# Nanobody variants against a death domain-containing protein

The target is a death domain-containing protein from Amphimedon queenslandica.

Target sequence: MADVMIGHAYCNLSINIRDLDDVFEELMSIDYSQWKTLGVLLGLFYHTLGAIDENCRGNVKKCLMECMAAWLQSEDKVREKGGPSWSSLAIALEKIGANDIASNIRTKYCRP

Starting nanobody, numbered sequentially along the chain: EVQLVESGGGLVQAGGSLRLSCVASGIDFNLDLMAWYRQPPGNERDWVATIDGGSTNYADSVKGRFTVSRDNAKNTLYLQMNSLEPEDTATYYCWDAERDIWGQGTLVTVSS

This is the structural model for those sequences.
């Protein structure tokens, strides 16, 4: 009972840049080419993602990492989209068809 | 202000084809990152396809059957849907990532 409630509450708690390694680990099997779409759904401006794209010089894995860092720092409209949390990430992942990853995140952080 | 209007939905038999259009209206429209989503009756809105510059991505369930394209001169995004199945029945929406706006949707019904 207590573990289920703790897991549920953890899912909705704000996470931050210290969680970047955990977030990136959960995303290891994602189609990296979808990093920009994921960023927009999480609340990042298209211009922010364009700057990341330029800095990454076509390295889509690095682009994803920088995108997640910006999200965890609540840049742009991230707060308006629910803020950085495991729940918000799972919702965005479902919206790009990454349902297996979203389900794993929900099981690990959101549901018993 | 930019508005998106989908059209081309309708009733079609399984195995048939439809082409959906999403016409953008407003000043100085930009179609760099756009997507199609669909909402089956009683379900959440699911990702279908994304176009970003010259790159396209598709949900596994539609890959090989659906093609997203655009005509910037006409400010129009297209979704060519072939080999339609009853599970493709949904309201289809287009999405402009930069402006975070959606059209009102067009209903596609695929009968068996």
């Amino acid at each position: 009972m207590a573990d289920v409630m703790i897991g549920h509450a953890y899912c909705n708690l704000s996470i931050n840049i210290r969680d970047l390694d955990d977030v990136f680990e959960e995303l290891m099997s994602i189609d990296y080419s979808q990093w920009k779409t994921l960023g927009v759904l999480l609340g990042l401006f298209y211009h922010t993602l364009g700057a990341i794209d330029e800095n990454c010089r076509g390295n889509v894995k690095k682009c994803l990492m920088e995108c997640m860092a910006a999200w965890l720092q609540s840049e742009d409209k991230v707060r308006e989209k629910g803020g950085p949390s495991w729940s918000s990430l799972a919702i965005a992942l479902e919206k790009i068809g990454a349902n297996d990853i979203a389900s794993n995140i929900r099981t690990k952080y959101c549901r018993p | 202000e930019v508005q998106l209007v989908e059209s081309g939905g309708g009733l079609v038999q399984a195995g048939g084809s439809l082409r959906l259009s999403c016409v953008a209206s407003g000043i100085d429209f930009n179609l760099d990152l756009m997507a199609w989503y669909r909402q089956p009756p009683g379900n959440e809105r699911d990702w279908v396809a994304t176009i970003d510059g010259g790159s396209t991505n598709y949900a596994d369930s539609v890959k090989g059957r659906f093609t997203v394209s655009r005509d910037n001169a006409k400010n129009t995004l297209y979704l060519q849907m072939n080999s339609l199945e009853p599970e493709d029945t949904a309201t289809y929406y287009c999405w402009d990532a930069e402006r975070d706006i959606w059209g009102q949707g067009t209903l596609v019904t695929v009968s068996s």

All structures and binding effects below are computed predictions, not measurements.

## 1. Positions 33, 95 and 100

The first variant changes the starting binder from L to T at position 33, W to S at 95 and D to E at 100. L33 packs against target K36 and Y46, W95 against target V40 and L41, and D100 forms a salt bridge with target K81. Together, the edits appear to impair predicted binding. No reliable pose emerges, possibly because two hydrophobic side chains become small and polar.

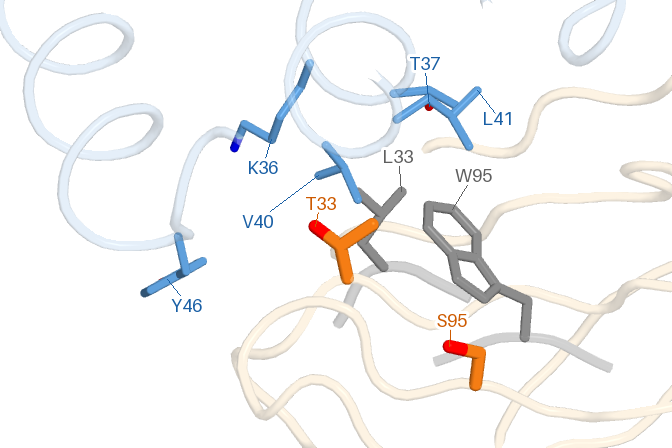
Edits at binder positions 33 and 95 near target K36, V40, L41 and Y46, with old side chains gray, new ones orange and target residues blue. Each close-up shows one of several predicted models, with close polar atoms joined by dashes; the text goes by what most predictions agree on, which may be fewer bonds.

## 2. Positions 55 and 100

The edits are S to R at position 55, which has no stable contact, and D to E at 100, which pairs with target K81. This variant is predicted to engage the target more strongly and becomes the parent. R55 rests on target S33, while E100 packs on target V40 and bridges to both K77 and K81. Longer reach may help, although neither edit is isolated.

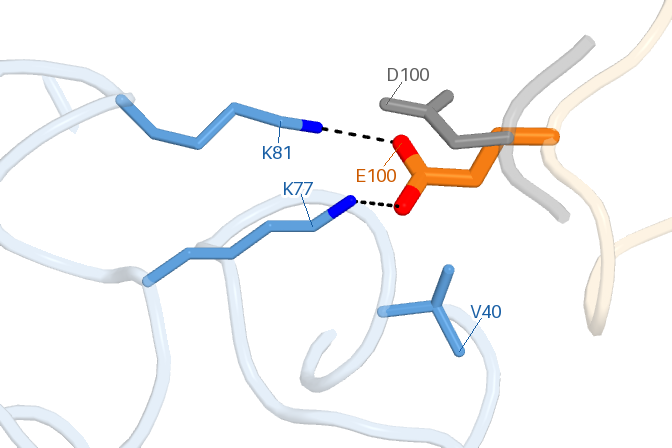
D to E at binder position 100, with target V40, K77 and K81.

## 3. Position 55

R to W at position 55 replaces the side chain lying on target S33. The modeled affinity trails the parent's. The pose is uncertain; a rigid ring may suit this polar site less well than flexible, charged arginine.

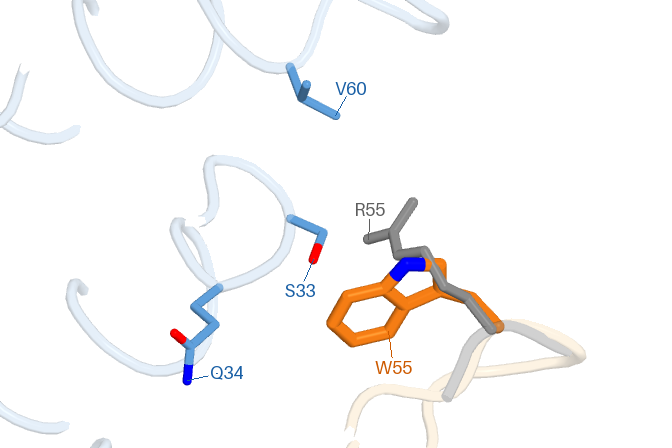
R to W at binder position 55, with target S33, Q34 and V60.

## 4. Positions 34, 55 and 57

This variant combines M to A at position 34, R to N at 55 and N to Y at 57. M34 has no stable target contact, R55 touches target S33, and N57 hydrogen-bonds to it. The result is a much weaker predicted binder. Placement is unreliable, and disturbing both partners of S33 is one possible cause.

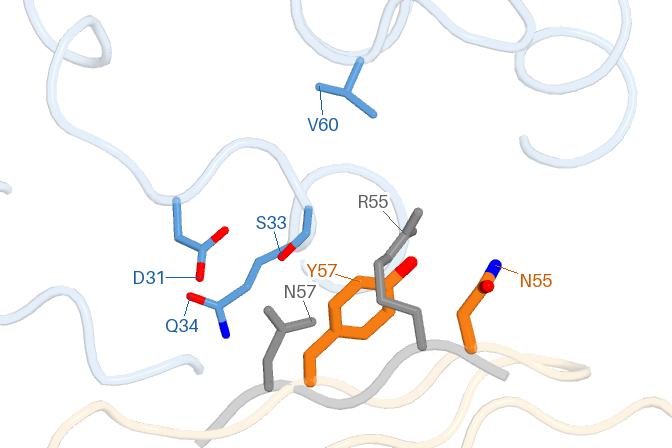
Edits at binder positions 55 and 57, with target D31, S33 and Q34.

## 5. Position 33

L to F at position 33 enlarges the CDR1 residue that contacts target K36 and Y46. The predicted effect is negative. The ring adds target T37 and V40, but binder Y37 loses its hydrogen bond to the target K95 backbone, and binder W47 leaves target G97. These framework losses may outweigh the local gain.

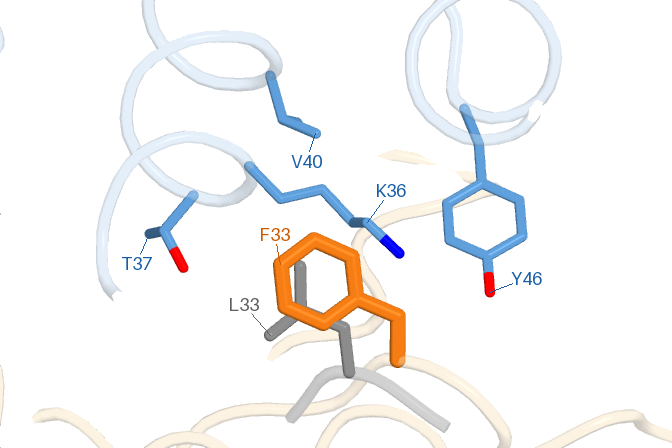
L to F at binder position 33, with target K36, T37, V40 and Y46.

## 6. Position 55

R to N at position 55, beside target S33, now appears alone. The variant is expected to bind more loosely than the parent. N55 only grazes S33, and binder W47 loses target Q34. Since tryptophan also falls short, arginine's reach and charge may both matter.

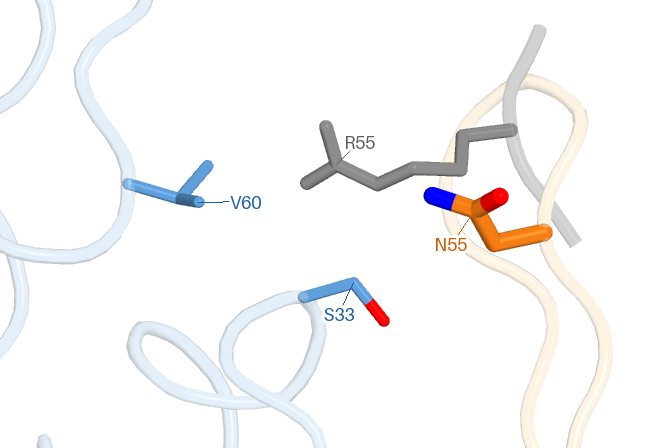
R to N at binder position 55, with target S33 and V60.

## 7. Positions 32, 50 and 98

The edits are D to E at position 32, T to S at 50 and E to D at 98. D32 brushes target Y46, T50 brushes target T37, and E98 packs against Y46. In the model, the combination greatly impairs binding. No dependable pose remains, and the contacts do not explain so large an effect from conservative edits.

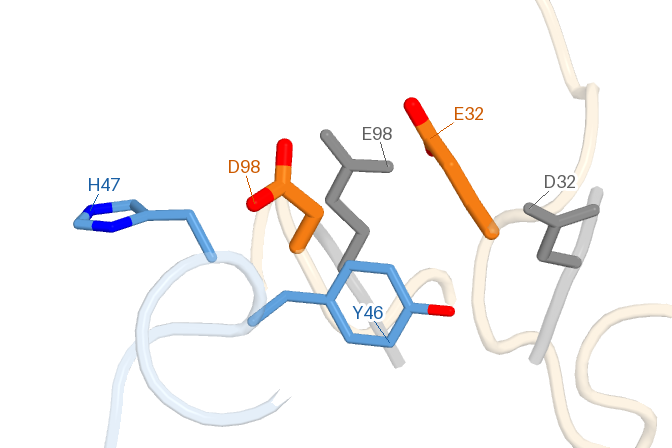
Edits at binder positions 32 and 98, with target Y46 and H47.

## 8. Position 97

A to I at position 97 enlarges a CDR3 side chain touching target V40. This variant is predicted to engage the target far more strongly and becomes the parent. I97 covers target T37 and V40, probably filling space against the helix that alanine leaves open.

The pose also shifts. Binder L33 trades target K36 for V40. Binder Y37 moves its hydrogen bond from the backbone of target K95 to that of I96, and takes over packing on I96 from binder W47.

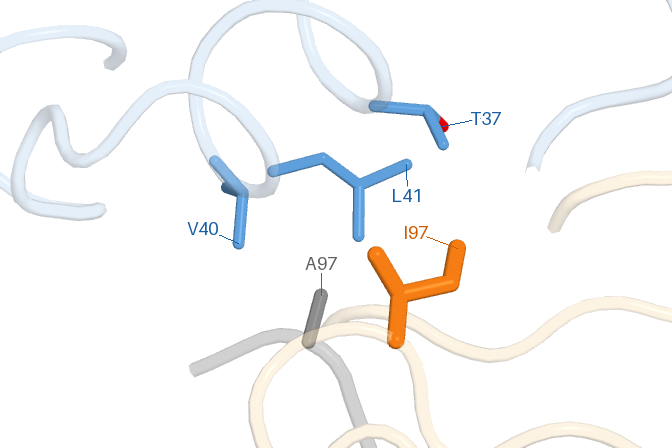
A to I at binder position 97, with target T37, V40 and L41.

## 9. Positions 29, 33 and 54

This variant carries F to S at position 29, L to F at 33 and G to S at 54. Only L33 has stable contacts, with target V40 and Y46. The computed affinity exceeds the parent's, and all three edits are carried forward.

F33 adds target K36 and T37, while neither serine makes a stable contact. Binder W95 loses target K95, and binder E98 loses target V40. Because phenylalanine scores against the earlier parent as a loss, any benefit here may depend on binder I97 or the serines.

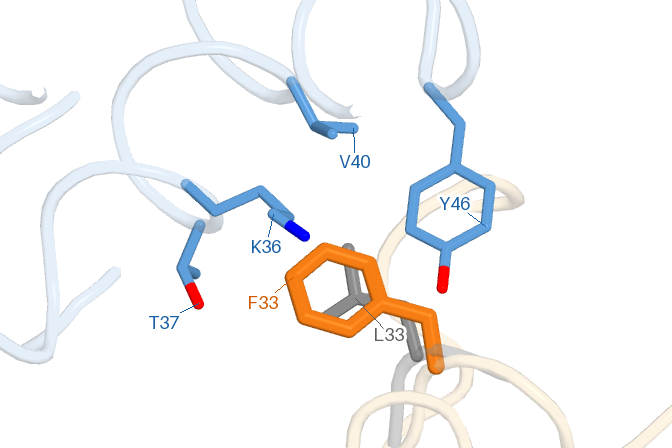
L to F at binder position 33, with target K36, T37, V40 and Y46.

## 10. Position 52

The edit is D to V at position 52 in CDR2. D52 packs on target K36 and Y46, forming a salt bridge with the first and a hydrogen bond with the second, but lies near the like-charged target D53. The variant is a far weaker predicted binder. Its pose is unresolved; valine can make neither polar interaction, which likely outweighs any relief of repulsion.

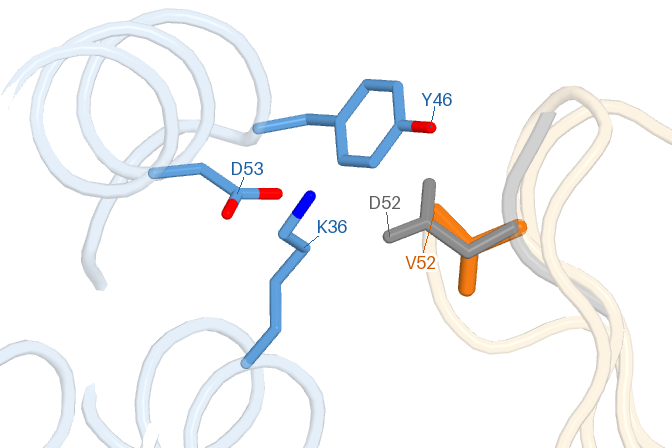
D to V at binder position 52, overlaid on the parent's pose, with target K36, Y46 and D53.

## 11. Positions 32, 33 and 57

The edits are D to E at position 32, F to P at 33 and N to S at 57. D32 grazes target Y46, F33 spans target K36, T37, V40 and Y46, and N57 touches target S33. The outlook for binding is strongly negative in the model. No pose is trustworthy. Proline removes the aromatic surface and may distort CDR1, although the other edits could contribute.

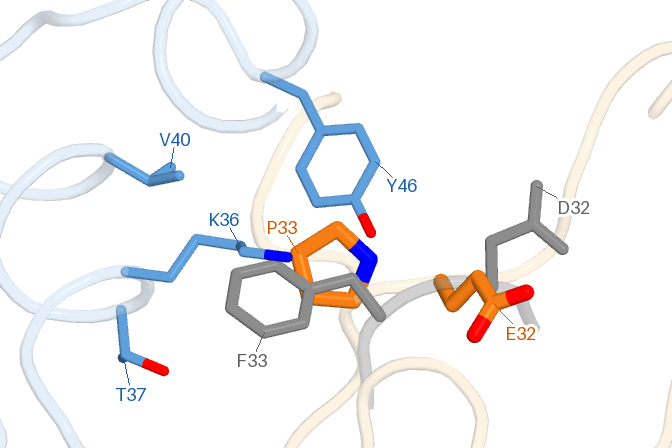
Edits at binder positions 32 and 33, with target K36, T37, V40 and Y46.

## 12. Positions 33, 52 and 57

Here the edits are F to L at position 33, D to E at 52 and N to Y at 57. F33 and D52 both engage target K36 and Y46, and N57 lies against target S33. The variant is predicted to bind much more loosely. E52 and Y57 preserve their predecessors' contacts, but L33 reaches only target V40 and Y46, and binder Y37 stops packing on target I96. Reduced packing may account for part of the decline.

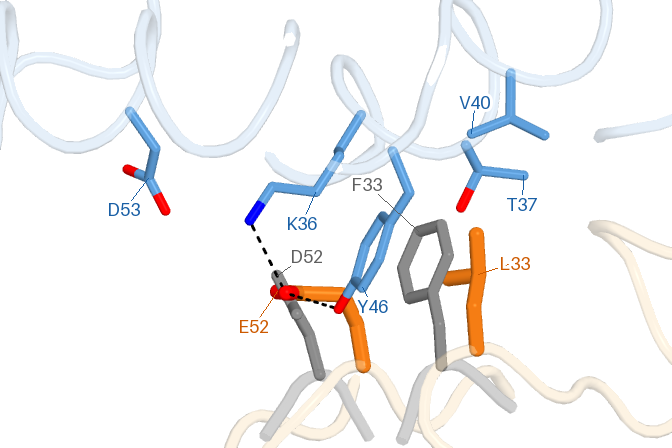
Edits at binder positions 33 and 52, with target K36, V40, Y46 and D53.

## 13. Positions 32, 33 and 52

This variant combines D to A at position 32, F to W at 33 and D to E at 52. All three original residues contact target Y46, D32 only lightly, and the latter two also meet target K36. The edits appear to impair modeled binding severely. The pose is uncertain, perhaps because two larger side chains crowd the same site.

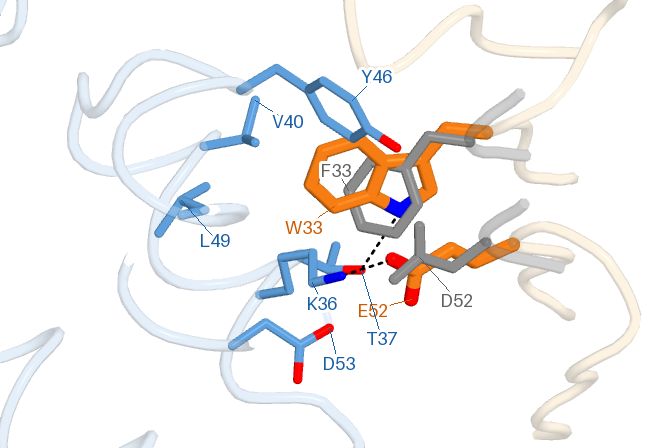
Edits at binder positions 33 and 52, with target K36, Y46, L49 and D53.

## 14. Positions 33, 50 and 100

The edits are F to L at position 33, T to G at 50 and E to D at 100. F33 covers the target patch around V40, and T50 skims target Q34. E100 now packs on target L41 and bridges to K81 and K95. The variant is expected to engage the target far less strongly.

In a shifted pose, L33 retains only target Y46, while G50 and D100 have no stable contacts. Binder Y37 returns from target I96 to the K95 backbone, and binder E44 loses its hydrogen bond to target N99. Shorter side chains plausibly leave several sites out of reach.

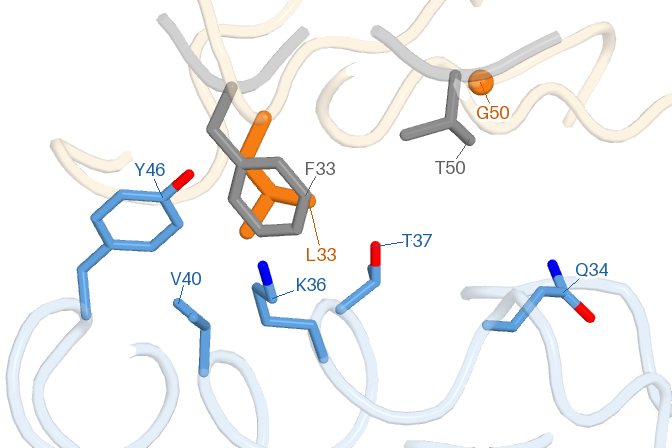
Edits at binder positions 33 and 50, with target Q34, K36, V40 and Y46.

## 15. Position 52

D to N at position 52 keeps the size but removes the charge of the residue paired with target K36 and Y46. The predicted affinity falls far below the parent's. No reliable pose is found. Together with the valine result, this suggests that the salt bridge to K36 is important.

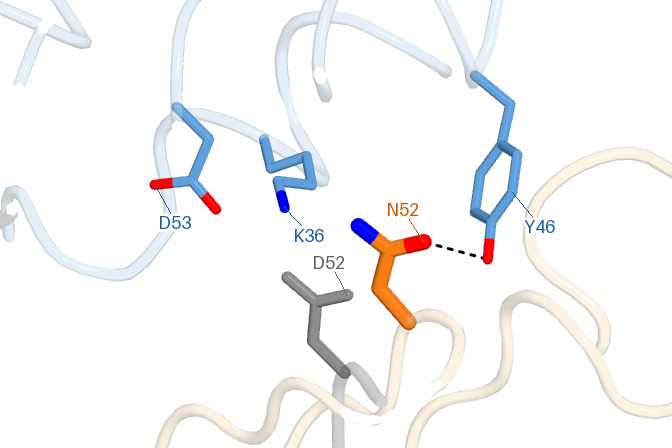
D to N at binder position 52, with target K36, Y46 and D53.

## 16. Positions 33, 97 and 100

The edits are F to L at position 33, I to L at 97 and E to D at 100. F33 and I97 share target T37 and V40, while E100 pairs with target K81 and K95. Set against the parent, this is a much weaker predicted binder.

L33 gives up target K36 and T37, L97 gives up V40, and D100 has no stable partner. Binder Y37 and E44 again lose target I96 and N99, respectively. Side-chain shape and length seem to matter, although no edit is isolated.

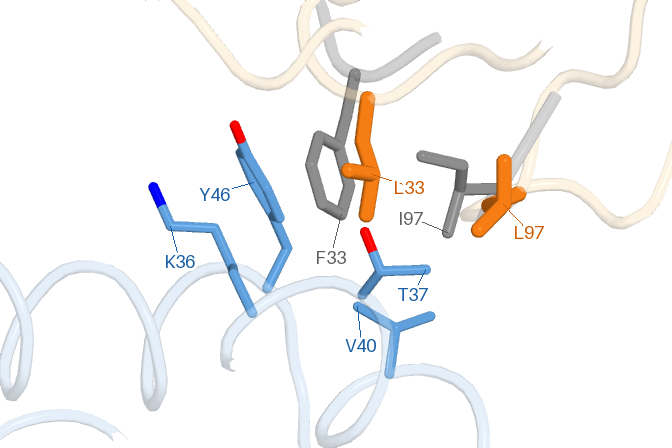
Edits at binder positions 33 and 97, with target K36, T37, V40 and Y46.

## What the predictions favor

The best design is variant 9, which carries the edits from variants 2 and 8 and is predicted to bind far better than the starting nanobody.

Final sequence: EVQLVESGGGLVQAGGSLRLSCVASGIDSNLDFMAWYRQPPGNERDWVATIDGSRTNYADSVKGRFTVSRDNAKNTLYLQMNSLEPEDTATYYCWDIEREIWGQGTLVTVSS

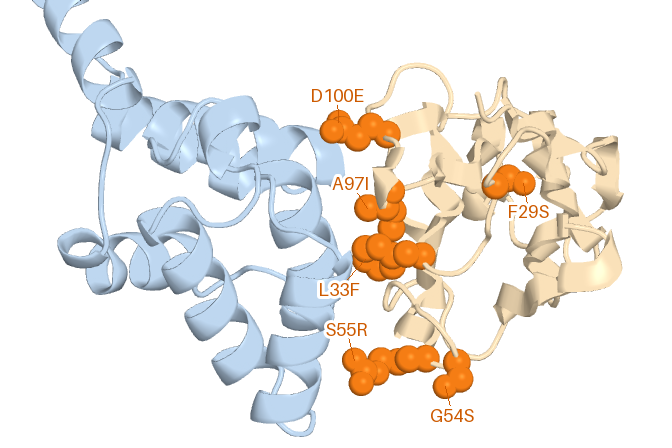
The final complex, with the target pale blue, the binder pale orange and side chains that differ from the start as orange spheres.

The predictions favor hydrophobic coverage of target T37, V40 and L41, supplied by binder I97, W95 and F33. The branched isoleucine is the clearest single gain, whereas phenylalanine is favored only in the later background.

Around this patch, the model prefers aspartate at binder position 52 for target K36 and Y46, glutamate at 100 to reach target K81 and K95, and arginine at 55, which pairs with target D53 in the final complex. Binder N57 and E98 pack on target S33 and Y46, while framework Y37, E44 and W47 meet target I96, N99 and Q34, respectively.

The edits to avoid are neutral residues at binder position 52 and tryptophan or asparagine at 55. Shortening F33 or E100 is also disfavored, though only combined edits support this.